Substitutions in a nanobody against a Sphingomonadaceae helix-turn-helix protein

The target, a helix-turn-helix protein from Sphingomonadaceae: MVRYLSLDETVSETIRILAENCRRRRAALGLSQAELAERTGIAVSHTSNIENARANPTVEILDLLAGEFGCRTAALLMPMDDEPSG

The starting nanobody: QVQLQESGGGLVQAGGSLRLSCTTSGFTNGVNMLSWFRQAPGEEREFVGAILVFDGSTDYADSVKGRFTISRDNAKNTFYLQMNSLKTEDTAVYYCAKIRNYSGLRYVGAVAYWGQGTQVTVSS

Predicted complex (target, then binder):
């Protein structure tokens, strides 16, 4: 069974949600991808891939990101409001 | 260089109140998750509470819930621990701490940076 079956696109909706969470929360903090990578210890290429929905990061990586964002890890996997301010 | 510095400790009678501050420096655009710990004489450091700024939520140890409140100023440089209805059991050195990851917010082993501590003494 090859990975490129159309089901990857429906499964990747969660990956798209994660990407938007990371991009929007990083932007709200005023950090570049490189600065976020430095603060979390995550490789800058992995940070970029997460934000472009090209990575499937581990739960441990999500936990590190959540620590810098100041949110619960689970929040990164939930759709954000259309308006980012609460 | 990164630094956390506590202040506001002192002597207070039981039933009284005290507000501790934790000033953060050296972090681009501040710190967004911060924990408070305390250490009584002869005891291990124990979790007091934490704030998740972006999430807007707080977490407290059962022993202080309802009495202690954590907040952050708008400048993102200072966190506060408001301690009300103080008891002699609250006597300890209080530390603020930046934690590496969300799930580690209650654990000493997950601390990336400690403050130097501030003494709180509650007399009967």
């Amino acid at each position: 069974m090859v990975r490129y079956l159309s089901l990857d696109e429906t499964v990747s909706e969660t990956i798209r949600i994660l990407a938007e969470n990371c991009r929007r929360r990083r932007a709200a903090l005023g950090l570049s991808q490189a600065e976020l990578a430095e603060r979390t210890g995550i490789a800058v290429s992995h940070t970029s891939n997460i934000e472009n929905a090209r990575a499937n990061p581990t739960v441990e990586i999500l936990d590190l990101l959540a620590g810098e964002f100041g949110c619960r890890t689970a929040a990164l996997l939930m759709p954000m409001d259309d308006e980012p301010s609460g | 260089q990164v630094q956390l510095q506590e202040s506001g400790g002192g002597l207070v009678q039981a039933g009284g109140s005290l507000r501790l501050s934790c000033t953060t420096s050296g972090f681009t655009n501040g710190v967004n998750m911060l924990s408070w710990f305390r250490q009584a004489p002869g005891e291990e450091r124990e979790f007091v509470g934490a704030i998740l700024v972006f999430d807007g939520s707080t977490d407290y140890a059962d022993s202080v819930k309802g009495r202690f409140t954590i907040s952050r100023d708008n400048a993102k440089n200072t966190f506060y621990l408001q301690m009300n209805s103080l008891k002699t059991e609250d006597t300890a050195v209080y530390y603020c701490a930046k934690i590496r990851n969300y799930s580690g917010l209650r654990y000493v082993g997950a601390v990336a940076y400690w403050g130097q501590g501030t003494q709180v003494t509650v007399s009967s």

The site is a largely helical surface running from target Asp63 through Glu68 to a loop of Gly70, Cys71 and Arg72, together with residues between Arg25 and Arg39. The nanobody's CDR1 lies across target Leu29, Arg39 and Gly67, CDR2 sits against the loop, and CDR3 reaches Asp63 and Glu68. Numbering is sequential along each chain and follows no antibody scheme. All structures and binding effects here are computed, not measured. Each variant is compared with its parent, the best design up to that point.

Changing binder leucine 52 to valine is predicted to impair binding severely. In the parent, this CDR2 leucine rests against target Gly70, Cys71 and Arg72, whereas the variant cannot be placed reliably on the target. Valine is also hydrophobic, but it is shorter and branches closer to the backbone, so it may fit the loop poorly.

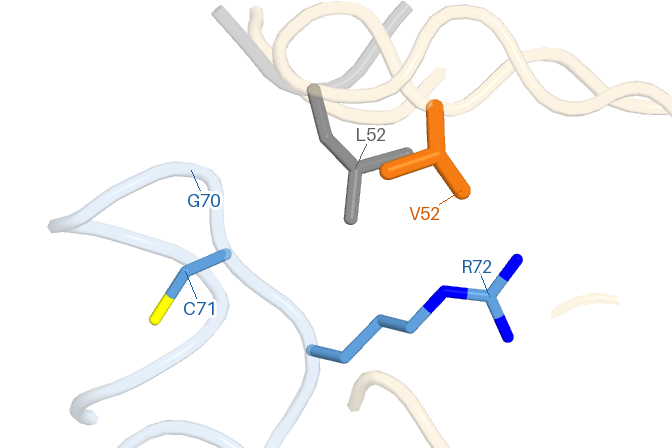
Leucine 52 to valine beside target Gly70, Cys71 and Arg72, with the old side chain gray, the new one orange and target residues blue. Throughout, dashed lines are the polar contacts of just the one model drawn; the text goes by what most predictions agree on, which may be fewer bonds.

In silico, the variant with phenylalanine 27 to tyrosine and glycine 109 to serine improves on the parent's affinity. In CDR1, Phe27 only grazes target Arg39, while Tyr27 lies against it, a common pairing of ring and arginine. Position 109 makes no lasting contact either way, and some contacts elsewhere lapse. Tyrosine offers the more visible explanation, but neither substitution is tested alone. Both are carried forward.

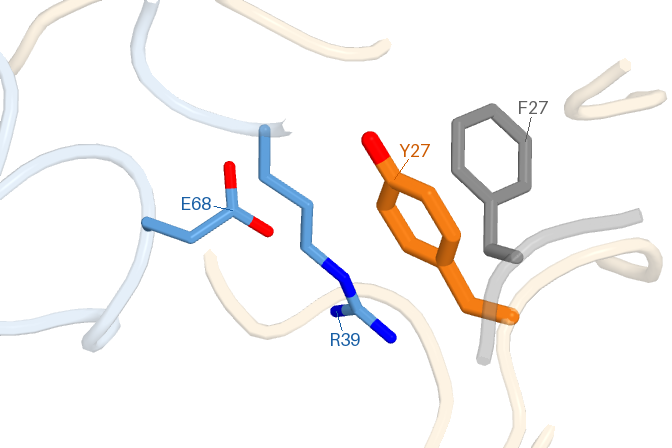
Phenylalanine 27 to tyrosine, with target Arg39 and Glu68.

Introducing methionine 33 to valine and asparagine 101 to serine greatly decreases predicted affinity. Val33 still meets target Gly67 and Gly70, and Ser101 still meets target Asp63 and Leu64. However, the hydrogen bond from Asn101 to Asp63 disappears, as does one from the backbone of binder Ser103. A looser hold on that aspartate could explain the drop, though valine may contribute.

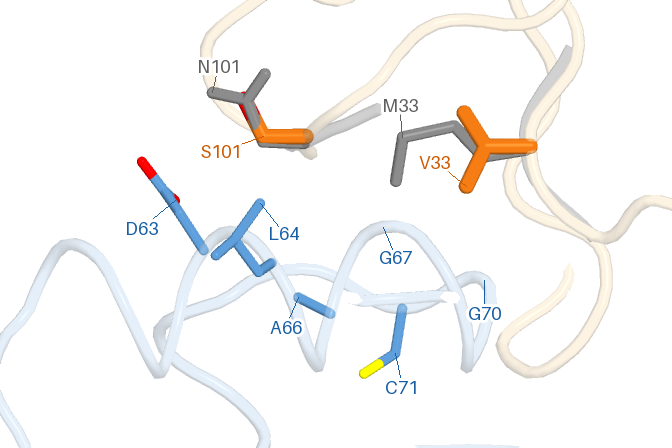
Asparagine 101 to serine and methionine 33 to valine, with target Asp63, Leu64, Gly67 and Gly70.

Lysine 98 to serine with tyrosine 102 to phenylalanine is expected to weaken binding sharply. In the parent's CDR3, Lys98 forms a salt bridge with target Glu68, while Tyr102 leans on target Arg72 and bonds backbone to backbone with Asp63. No dependable complex emerges for the variant. Losing the charge seems more serious than losing the hydroxyl, but the pair cannot settle that.

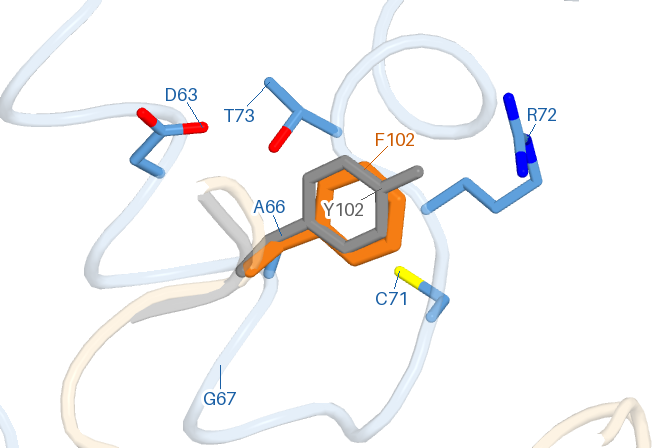
Tyrosine 102 to phenylalanine, with target Asp63, Ala66, Arg72 and Thr73.

With methionine 33 to valine and arginine 100 to phenylalanine, computed affinity falls far below the parent's. Binder Met33 covers target Gly67 and Gly70, and Arg100 just brushes target Leu64 and Gly67. Glycines leave backbone exposed, and a flexible methionine may follow that surface better than valine. The variant's placement is too uncertain to check this, and the new ring could also be responsible.

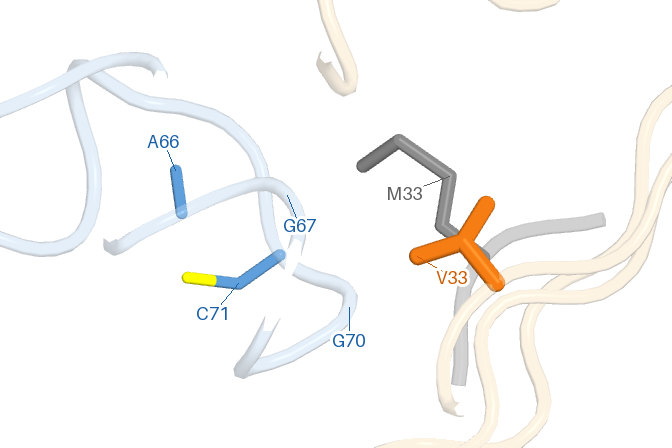
Methionine 33 to valine, with target Ala66, Gly67, Gly70 and Cys71.

Introducing tyrosine 27 to tryptophan and serine 103 to tyrosine lowers modelled affinity steeply. The parent's Tyr27 lies on target Arg39, and Ser103 hydrogen bonds to target Asp63 through both backbone and hydroxyl. The variant finds no convincing binding mode. Both replacements add bulk, and a tyrosine hydroxyl presumably sits too far out to stand in for serine's.

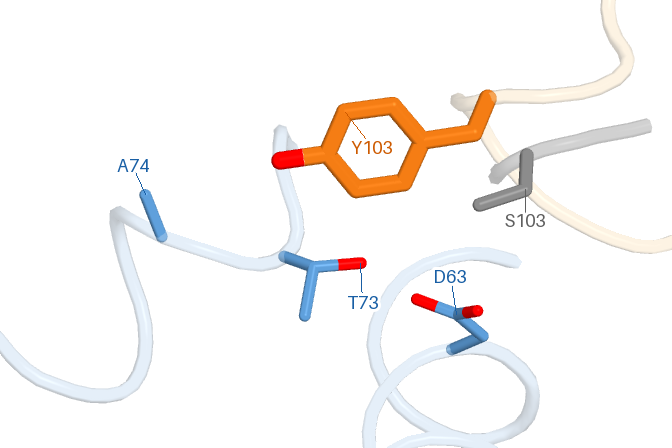
Serine 103 to tyrosine, with target Asp63, Thr73 and Ala74.

Methionine 33 to alanine with leucine 52 to glutamine is predicted to impair binding badly. Between them, the original side chains cover target Gly67 and the loop from Gly70 to Arg72. Alanine removes most of one and glutamine makes the other polar, which plausibly dismantles a hydrophobic patch, although there is no trustworthy structure of the variant to inspect.

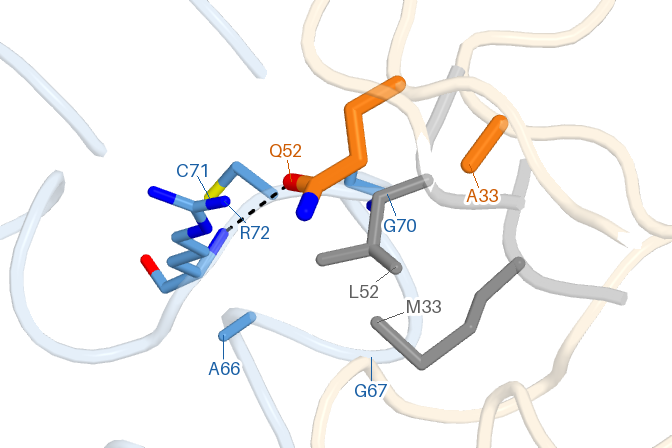
Leucine 52 to glutamine and methionine 33 to alanine, with target Gly67, Gly70, Cys71 and Arg72.

In silico, pairing tyrosine 27 to phenylalanine with leucine 52 to glutamine leaves affinity far below the parent's. How this variant meets target Arg39 or the Gly70 loop is unresolved. The starting design forms a complex with Phe27, so suspicion falls mainly on Gln52, whose amide would be costly to bury without a partner.

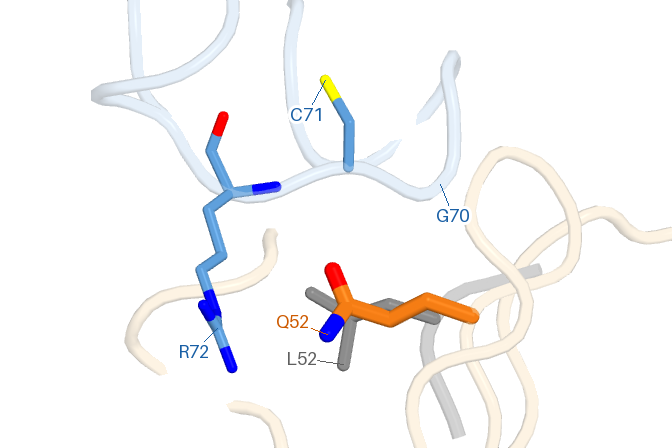
Leucine 52 to glutamine, with target Gly70, Cys71 and Arg72.

Introducing leucine 52 to valine and asparagine 101 to aspartate greatly reduces predicted affinity. Binder Asn101 hydrogen bonds to target Asp63, and aspartate would swap its donor group for a negative charge beside another carboxylate. That looks unfavorable, but Val52 alone already gives a large drop and an equally undefined complex, so the aspartate's share is unknown.

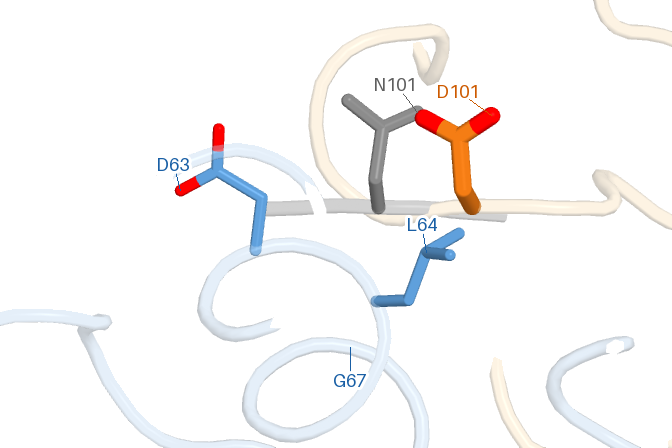
Asparagine 101 to aspartate, with target Asp63, Leu64 and Gly67.

Phenylalanine 54 to leucine is expected to make little difference to binding. In this parent, the only steady contact of CDR2's Phe54 is a backbone hydrogen bond with target Gly70. Leu54 keeps it and also settles against target Arg25, Phe69, Gly70 and Cys71. The contacts do not explain why this extra packing brings no gain, and the parent keeps phenylalanine.

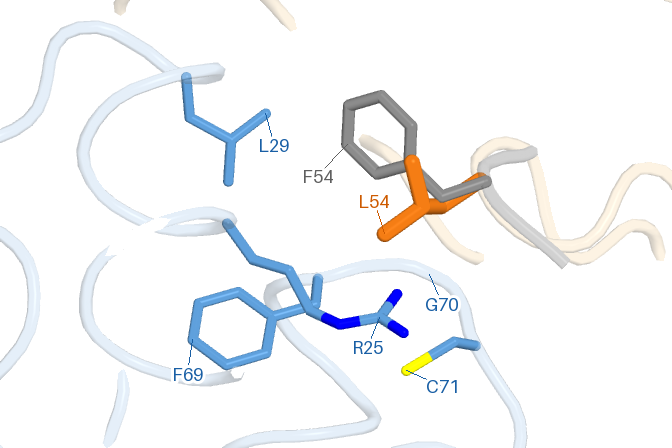
Phenylalanine 54 to leucine, with target Arg25, Leu29, Phe69, Gly70 and Cys71.

The lysine 98 to asparagine variant's computed affinity declines sharply from the parent's. The salt bridge to target Glu68 is gone, and Asn98, shorter and neutral, finds no stable contact to replace it. Here the loss belongs to a single substitution, and it suggests that this position needs lysine's reach and positive charge.

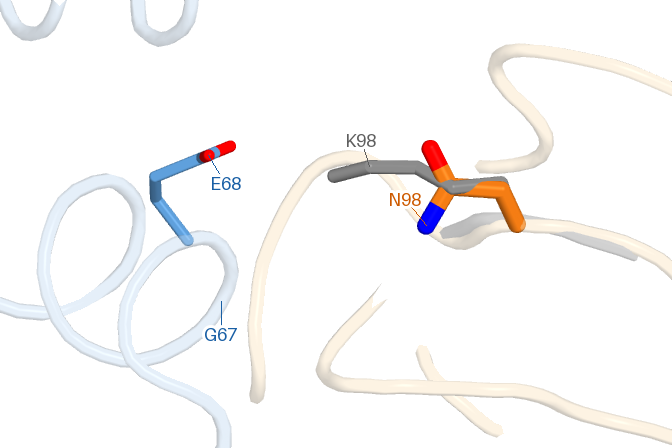
Lysine 98 to asparagine, with target Gly67 and Glu68.

Introducing aspartate 55 to isoleucine and tyrosine 102 to serine causes a large loss of predicted affinity. Both parent residues hold target Arg72: Asp55 through a salt bridge and a hydrogen bond to its backbone, Tyr102 through packing. The variant has no reliable docked arrangement. Removing the charge and the ring together probably releases the arginine, though their separate costs are unknown.

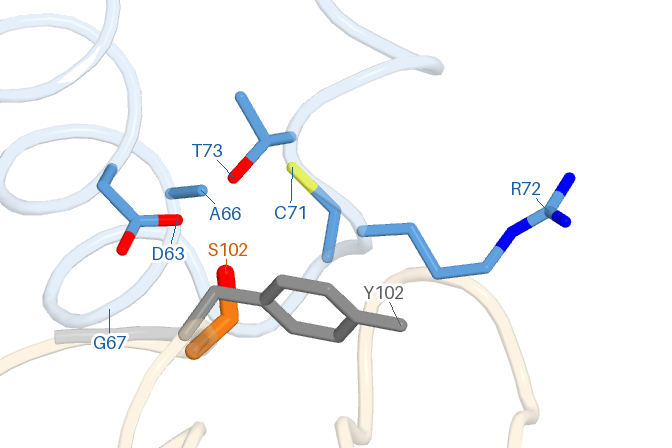
Tyrosine 102 to serine, laid onto the parent's pose, with target Asp63, Ala66, Arg72 and Thr73.

Leucine 52 to lysine is predicted to impair binding severely. Leucine's snug contact with target Gly70, Cys71 and Arg72 gives way to a complex that cannot be modelled with confidence. Lysine has ample length but brings a positive charge near that arginine. Taken with valine and glutamine, it suggests that both shape and hydrophobicity matter here.

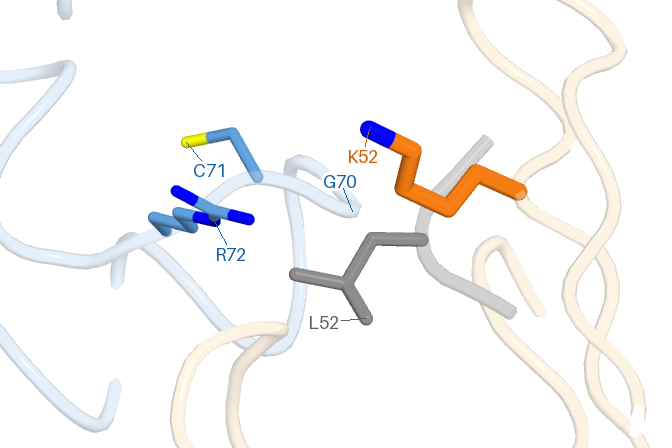
Leucine 52 to lysine, with target Gly70, Cys71 and Arg72.

In silico, the variant with tyrosine 27 to phenylalanine and serine 103 to glycine has much lower affinity than the parent. Phe27 loses steady contact with target Arg39. Gly103 keeps the backbone bond to target Asp63 but has no hydroxyl to offer, and binder Asn101 loses its bond to Asp63 too. Serine may help organize this stretch of CDR3, although both substitutions give up contacts.

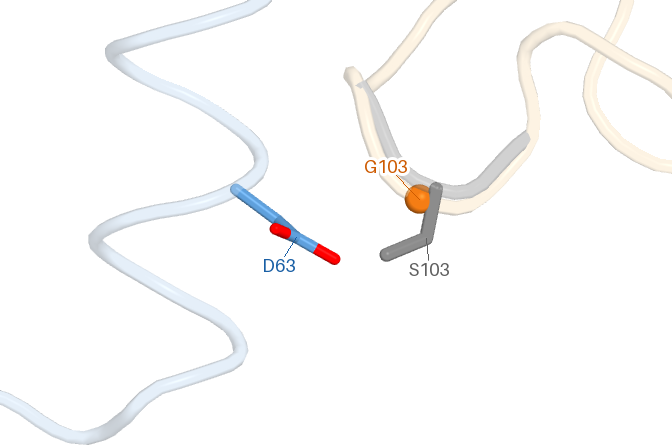
Serine 103 to glycine, with target Asp63.

Introducing phenylalanine 54 to tryptophan increases predicted affinity. Trp54 retains the backbone bond with target Gly70 and spreads over target Arg25, Ala28, Gly70, Cys71 and Met80, while binder Met33 slips off Gly70. Since leucine also adds contacts here without benefit, the gain likely reflects how fully the broad indole fills the space between helix and loop. This variant becomes the parent.

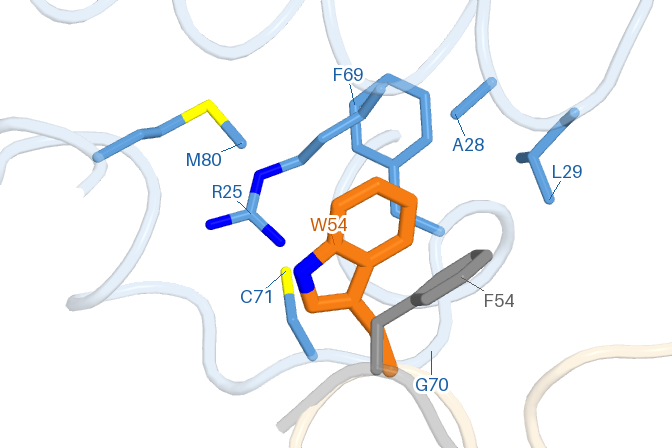
Phenylalanine 54 to tryptophan, with target Arg25, Ala28, Gly70, Cys71 and Met80.

Tyrosine 27 to phenylalanine with asparagine 101 to serine is expected to weaken binding. Phe27 only skims target Arg39, and Ser101 stays against target Asp63 and Leu64 without asparagine's hydrogen bond. The decline is milder than when Ser101 comes with Val33, which hints at a cost for that valine, though the parents differ. Neither substitution is kept.

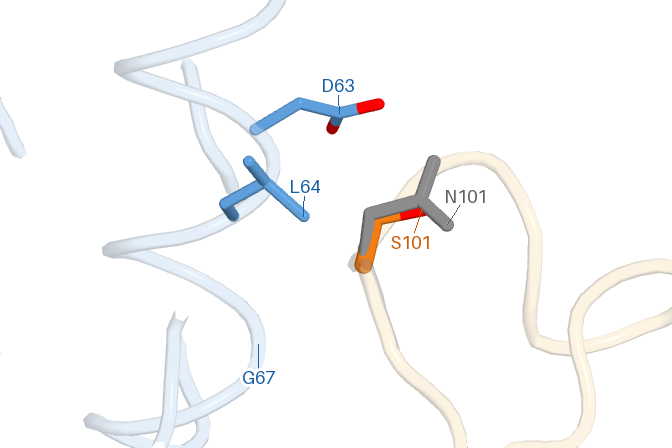
Asparagine 101 to serine, with target Asp63, Leu64 and Gly67.

With aspartate 55 to glutamate and alanine 110 to glycine, computed affinity improves over the parent's. Glu55 preserves the hydrogen bonds to the target loop and the salt bridge with Arg72, and its packing shifts from Cys71 to the arginine itself. Position 110 has no steady contact before or after. Binder Met33 regains target Gly70 as Leu52 leaves it, and binder Arg100 settles on target Leu64. The longer acid may suit the arginine better, but glycine could also help by relaxing CDR3. Both are kept.

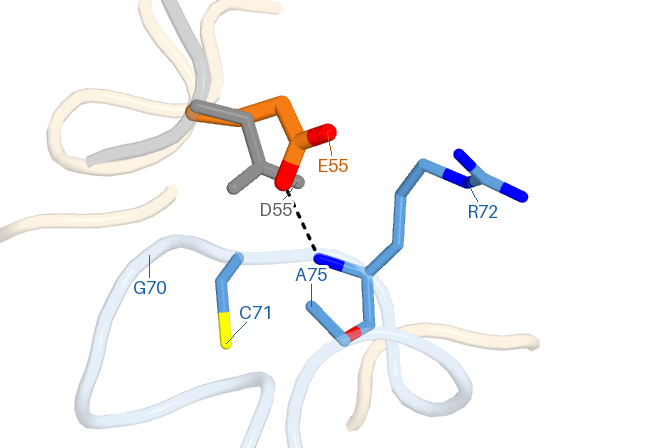
Aspartate 55 to glutamate, with target Gly70, Cys71, Arg72 and Ala75.

That variant is the best of the series. It differs from the start in having Tyr27, Trp54, Glu55, Ser109 and Gly110, and it is predicted to bind far better, with a confidently modelled interface.

Its sequence: QVQLQESGGGLVQAGGSLRLSCTTSGYTNGVNMLSWFRQAPGEEREFVGAILVWEGSTDYADSVKGRFTISRDNAKNTFYLQMNSLKTEDTAVYYCAKIRNYSGLRYVSGVAYWGQGTQVTVSS

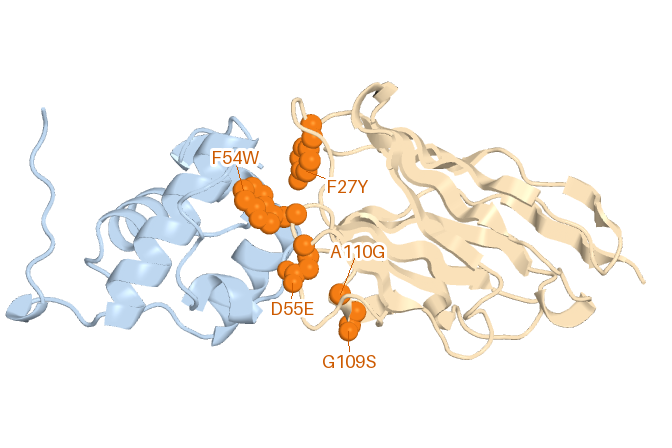
The whole final complex, with the target pale blue, the binder pale orange and side chains that differ from the start as orange spheres.

Against this target, the predictions favor a binder that covers the Gly67 to Cys71 surface with well-fitted hydrophobic side chains and gives the surrounding charges partners. For the covering, that means leucine at binder position 52 and the broad ring of tryptophan at 54, each supported by single substitutions, and probably methionine at 33. CDR2 also pairs its backbone with target Gly70.

Among the charges, the clearest preference is for binder Lys98 opposite target Glu68. Paired substitutions point more tentatively to an acid at 55, preferably glutamate, and Tyr102 around target Arg72; to the compact hydrogen bond donors Asn101 and Ser103 at target Asp63; and to Tyr27 on target Arg39. Any benefit from binder Ser109 or Gly110 would be indirect. The predictions disfavor a shorter, polar or charged residue at 52, a short neutral one at 98, and combinations that trim Met33 or strip target Asp63 and Arg72 of their partners.